# Minibinder mutations against an Aquimarina SRPBCC family protein

The target was an SRPBCC family protein from Aquimarina, or possibly one domain of it: MNCTIEIKHKYNTSSNNIWDILKTGNNVDKWFPFIASCDLTGEGVGAKRICKTQEGHTIAESIITIDEDDKIFTYIIDHHNLDTPTKNIWGRMQVLNENDETYVHWKLNFDLTQKLDDQLYIELEDGMKDLLQSGLVQLEMVATS

The starting minibinder, our first reference, was: MRLTKEELERETEGMTKRQVLRFLRRYFAENANSPEARAAMFDLFMYFLVNLQLRFPDEDEDEDEQ

Every structure and every effect on binding described here was inferred by computation, and none was observed in an experiment.

## Helix 3 and the binder's N-terminal contacts

Let's begin with F42→H, L44→F and E65→Q, for which predicted binding was weaker. Binder F42, on helix 3, had rested against target F34, G127, M128 and L131. Binder L44 had only grazed target E55, and binder E65 had no lasting partner. The candidate could not be placed reliably, but a polar histidine plausibly suited that greasy patch less well than phenylalanine.

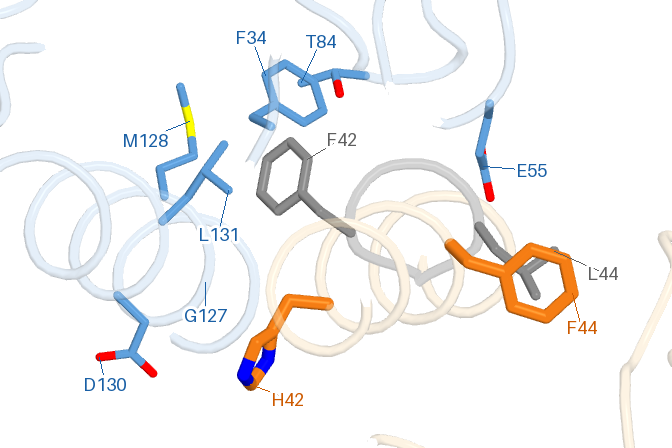
F42→H and L44→F overlaid on the reference pose near target F34, E55, M128 and L131, with old side chains gray, new ones orange and target residues blue. Throughout, dashed lines are the polar contacts of just the one model drawn; only those that persist from model to model count as bonds in the text.

With K5→T and L54→F, predicted affinity was far lower. Binder K5, on helix 1, had formed a salt bridge with target D83, which a short, neutral threonine cannot do. Binder L54 had touched target Q114, where a ring might fit poorly. No dependable pose emerged to separate these possibilities.

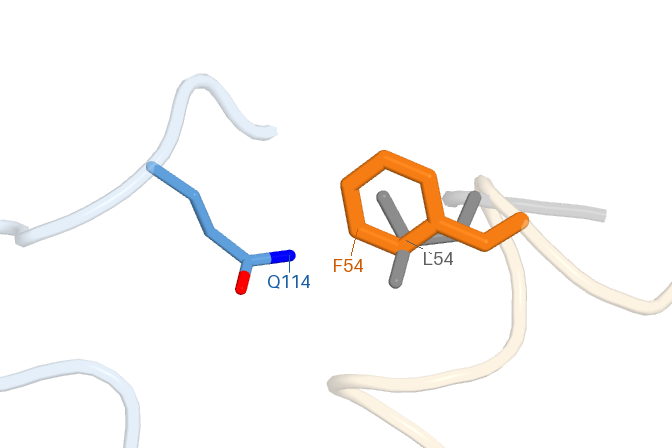
L54→F beside target Q114.

The next candidate, A39→Y with M46→Y, had much weaker predicted binding. On helix 3, the small A39 had sat against target P33 and F34, and the flexible M46 against target T84, L124 and G127. Two bulky tyrosines may have crowded this face, though the new binding geometry was too uncertain to tell.

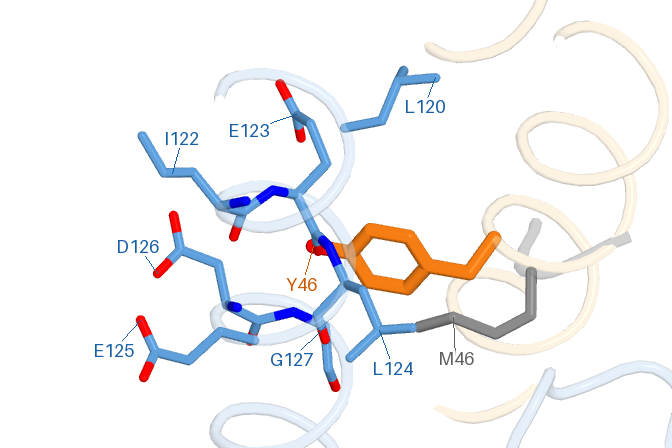
M46→Y overlaid on the reference pose, near target E123, L124 and G127.

Combining R2→M, F42→E and M46→L also made predicted affinity much lower. The binder gave up the charge that paired R2 with target E55, traded M46 for a branched side chain, and put a carboxylate where F42 had met nonpolar surface. Burying a charge is costly, so I suspect position 42, but the pose was unresolved and no single mutation could be blamed.

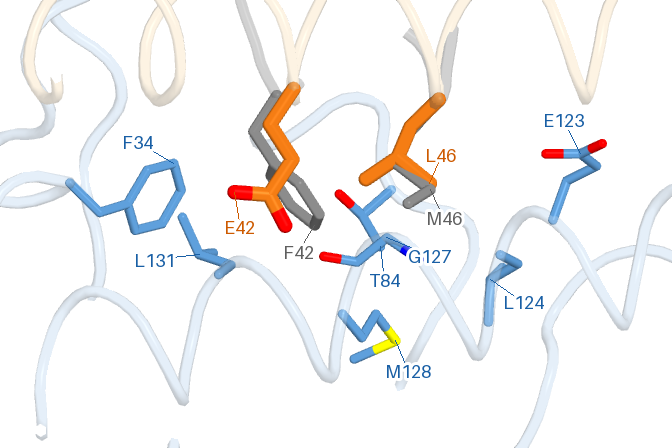
M46→L and F42→E overlaid on the reference pose, near target F34, T84, L124, M128 and L131.

## Around target H57 and along helix 3

Now take D43→E with Y47→F, which left predicted binding essentially unchanged. Binder D43 had hydrogen-bonded to target T84 and the backbone of D83 and T84, while lying near the like charges of target E55 and D83. The longer glutamate bonded to target T53 and H57 instead, still close to D83. Binder F47 touched that aspartate just as the tyrosine had. One polar network seemed to substitute for another, and the reference stayed.

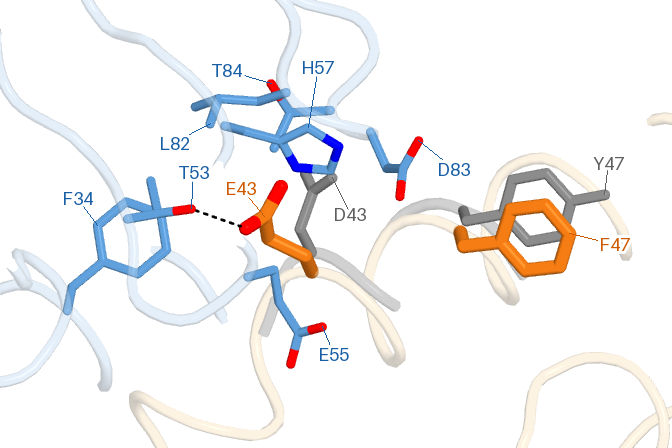
D43→E and Y47→F near target T53, E55, H57, D83 and T84.

Predicted affinity was lower for L49→H, L52→Q and L54→I. Binder L49 had lain against target E123 and L124, L52 against target L120, and L54 against target Q114. Here the binder adopted another pose: H49 met target I64, I54 met target N88, and Q52 found no stable partner. Making two leucines polar may have loosened the original hydrophobic hold.

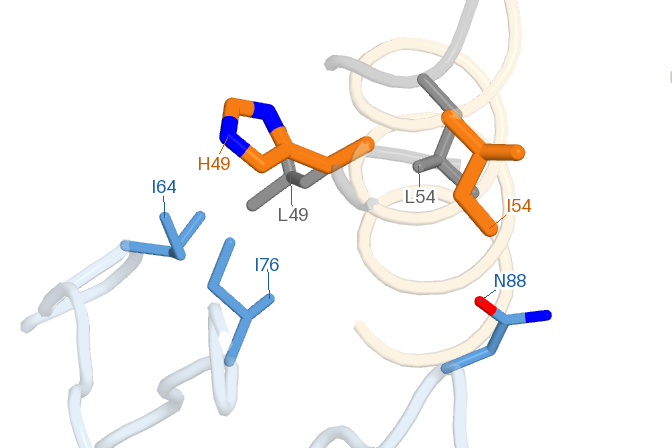
L49→H and L54→I near target I64, I76 and N88, with the old binder overlaid on the new pose.

For D43→L, L52→I and E65→D, predicted binding was stronger. Binder L43 gave up the aspartate's hydrogen bonds and settled against target F34 and H57, with no charge to oppose the nearby acids. Binder I52 kept the contact with target L120, while D65 stayed off the interface. Reduced repulsion may have helped, although the three changes came together. This candidate became the reference.

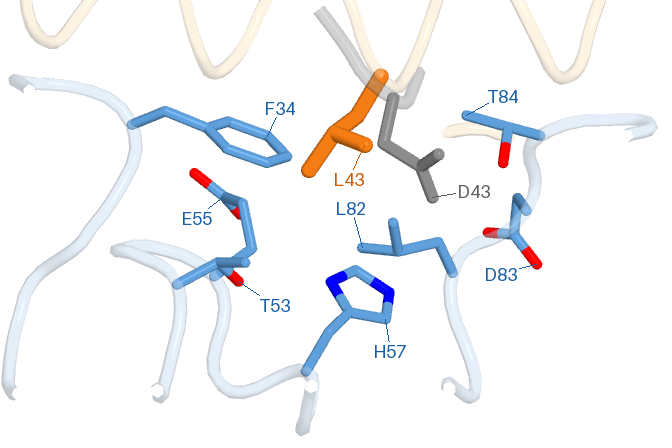
D43→L among target F34, E55, H57 and D83.

On that background, A39→M with M46→F gave lower predicted affinity. Binder M39 reached beyond target F34 to L82 and L131, and binder F46 added target P85, T86 and L112 to the methionine's partners, T84 and L124. Notice, though, that binder F42 and L43 both lost touch with target F34. The extra bulk apparently disturbed its neighbours.

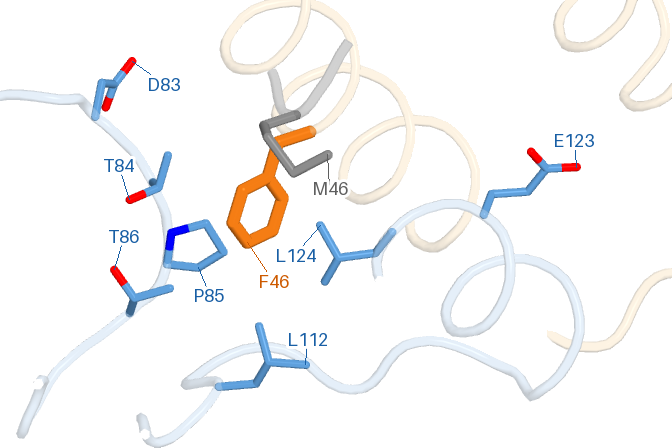
M46→F near target T84, P85, T86, L112 and L124.

F42→R with L49→M produced far weaker predicted binding. Binder F42 had been surrounded by target F34, T84, G127, M128 and L131, and binder L49 had touched target E123 and L124. There was no trustworthy new pose to inspect. Methionine is a fairly mild substitute for leucine, so charged arginine in a largely nonpolar site seemed the likelier problem.

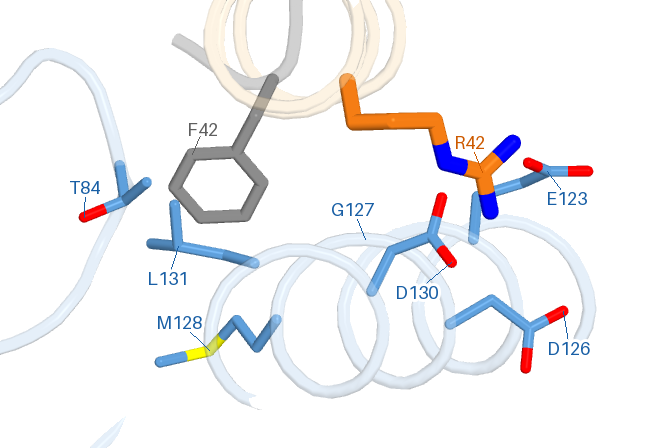
F42→R near target T84, G127, M128, D130 and L131.

When E36→Q was paired with L43→E, predicted affinity was lower. Binder E36, at the edge of helix 3, had only brushed target P33 and Q54, and the glutamine leaned on Q54. Binder E43 kept leucine's contact with target F34 and added hydrogen bonds to target T53, H57 and the E55 backbone. Those bonds may not have repaid the cost of shedding water, but either mutation could have been responsible.

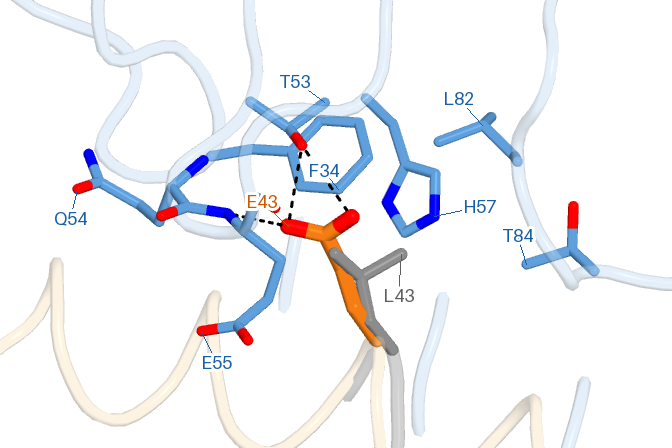
L43→E near target F34, T53, E55 and H57.

## The acidic loops and the face around target L120

Next came K5→R with Y47→F, and predicted binding was stronger. Binder R5 preserved the salt bridge to target D83, using a guanidinium group that can engage a carboxylate in several ways. At binder position 47, neither aromatic residue now made steady contact. The contacts did not clearly account for the gain, but both mutations went into the new reference.

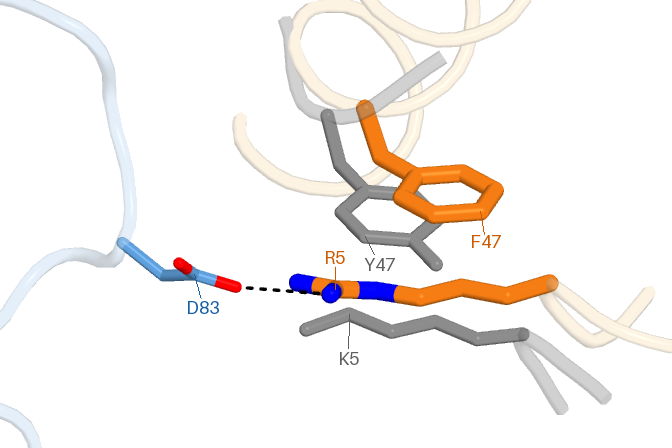
K5→R and Y47→F with target D83.

Predicted affinity was much lower with L43→E, F48→M and D60→K. Binder L43 had nestled against target F34, H57 and L82. The glutamate hydrogen-bonded to target T53 and H57, but left L82 and sat near the negative charge of target E55. Binder Q53 also lost target K115. Positions 48 and 60 had no steady target partners before or after, so the contacts left the size of the loss unexplained.

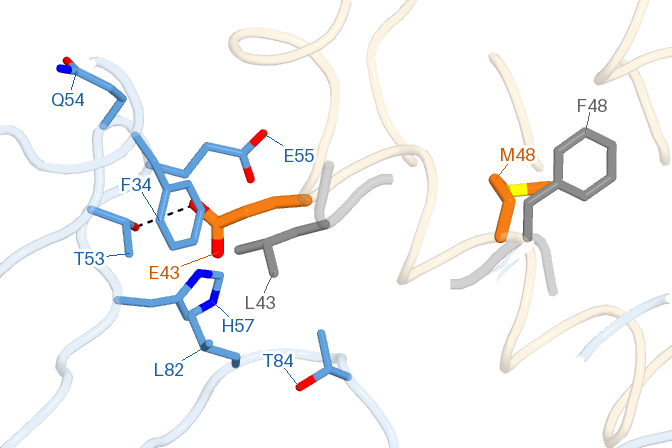
L43→E and F48→M, with target F34, T53, E55, H57 and L82.

K17→R with L43→E likewise gave far weaker predicted binding. On helix 2, binder R17 retained the lysine's salt bridge to target D117, and added a hydrogen bond to target Q119 and contact with L120. Binder E43 again bonded to target T53 and H57 without reaching L82. Meanwhile binder A39 lost target P33, and binder F42 lost target F34. That shift in packing may have outweighed the new bonds.

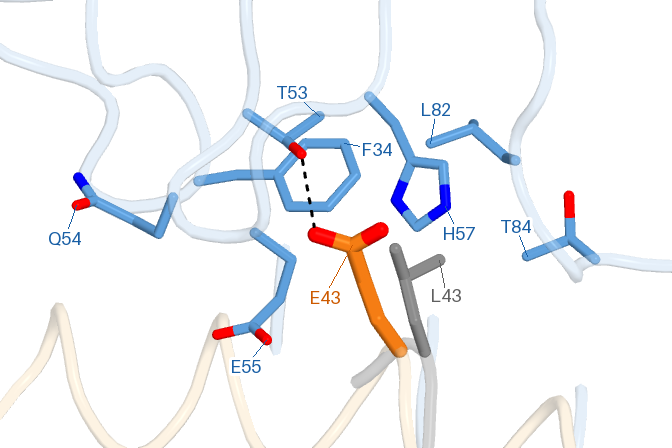
L43→E beside target F34, T53, H57 and L82.

What about E36→Q with I52→L? Predicted affinity was far lower. Binder position 36 remained marginal, grazing target P33 instead of Q138, and L52 touched target L120 just as isoleucine had. Such modest changes offered no clear explanation. Both candidates carrying Q36 had fared poorly, but neither tested it alone.

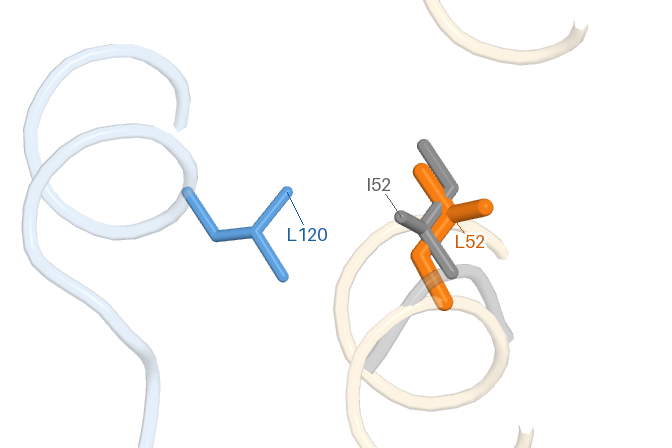
I52→L beside target L120.

The combination L21→Y, F42→M and L49→K led to much weaker predicted binding. Binder L21, on helix 2, had touched target Q119, while F42 had covered target F34, M128 and L131, and L49 had met target E123 and L124. This candidate yielded no reliable pose. Methionine lacks the flat ring, and lysine would bring charge beside target L124, so both hydrophobic patches may have suffered.

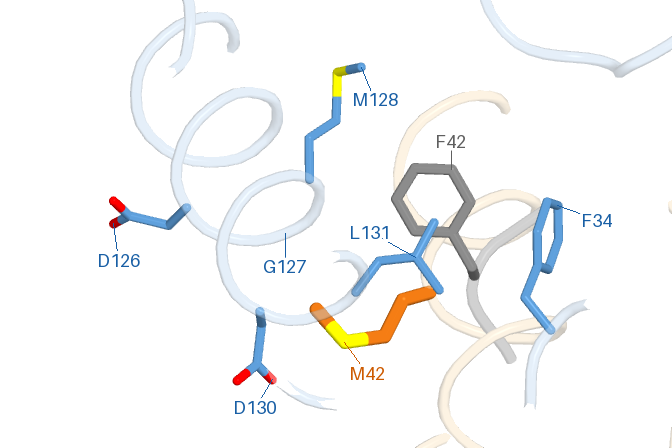
F42→M near target F34, G127, M128 and L131.

With just L43→E and F48→M, predicted affinity was higher. Binder E43 kept all of leucine's partners, target F34, H57 and L82, while hydrogen-bonding to target T53, H57 and the D83 backbone. It lay near the acidic target E55 and D83, but binder R5 now bridged to both, perhaps easing the repulsion. Binder M48, like the phenylalanine, made no steady contact, so any contribution was probably indirect.

This candidate became the reference. It differed from the earlier triple mutant only in lacking D60→K, which implicated that loop mutation in the earlier loss, despite its lack of target contacts.

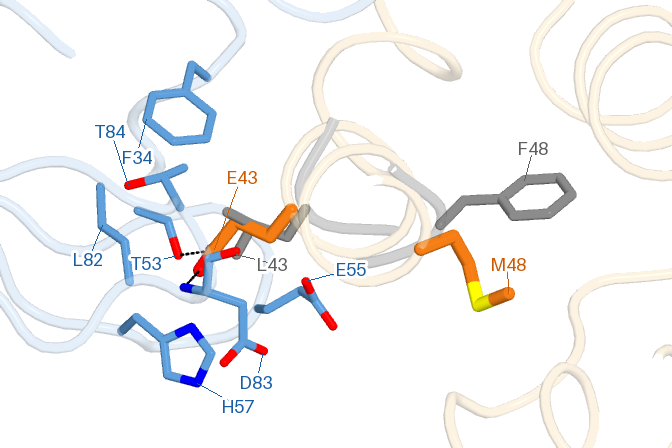
L43→E and F48→M, with target F34, T53, E55, H57, L82 and D83.

## The edge near target D130 and the middle of helix 3

R38→L with A40→K made no appreciable difference to predicted binding. Binder R38 had formed a salt bridge with target D130, and leucine rested on target D130 and L131 instead. Binder K40 only skimmed target Q54 and E55, as alanine had, and binder R5 lost its bridge to E55. Nonpolar contact may have made up for the lost charge pairs. The reference was retained.

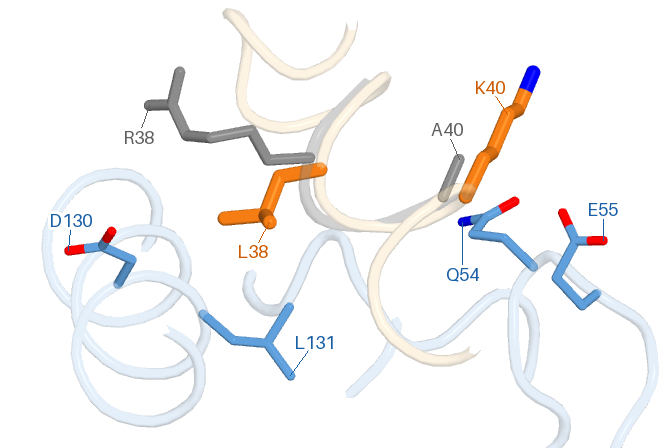
R38→L and A40→K near target Q54, E55, D130 and L131.

For R38→N with L49→W, predicted affinity was far lower. Asparagine could supply neither arginine's salt bridge to target D130 nor leucine's greasy surface. Tryptophan was perhaps too large for the place binder L49 had occupied against target E123 and L124. Without a credible pose, both explanations remained tentative.

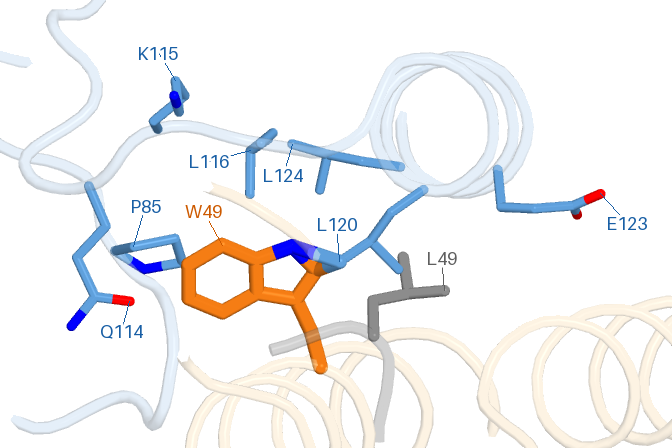
L49→W near target P85, L120, E123 and L124.

## What this target wants

The best design overall carried K5→R, D43→E, Y47→F, F48→M, L52→I and E65→D. Its predicted binding was far stronger than the starting binder's, and its interface was modelled with confidence.

Its sequence was: MRLTREELERETEGMTKRQVLRFLRRYFAENANSPEARAAMFELFMFMLVNIQLRFPDEDEDEDDQ

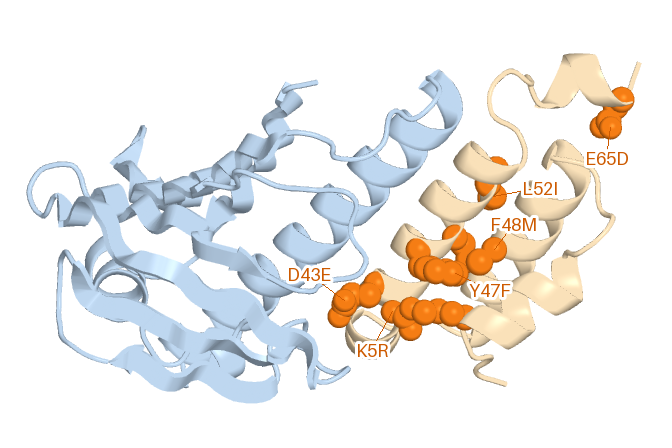
The whole final complex, with the target pale blue, the binder pale orange and side chains that differ from the start as orange spheres.

So what should you take away? The predictions favored a closely fitted, mostly nonpolar face on binder helix 3. It placed a small A39 against target P33, an aromatic F42 against target F34, M128 and L131, and a flexible M46 against target T84, P85 and L124. Further along, aliphatic L49 and I52 covered target L124 and L120, V50 and L54 met target Q114, and Q53 hydrogen-bonded to the target's D117 backbone.

Around that face, the favored design paired positive binder residues with target acids: R5 with E55 and D83, K17 with D117, R25 with E123, and R38 with D130. Position 38 also tolerated leucine, alongside K40. Position 43 depended on context. Leucine served well, and glutamate did best when it bonded to target T53 and H57 while keeping contact with L82, with binder R5 engaging the neighbouring acids.

The predictions argued against replacing F42 or L49, enlarging positions 39 and 46 together, making the 49 and 52 pair polar, or putting lysine at 60. Because mutations came in groups, most of these cautions applied to combinations. Extra contacts were repeatedly not enough, and the predictions tended to favor changes that preserved the packing already there.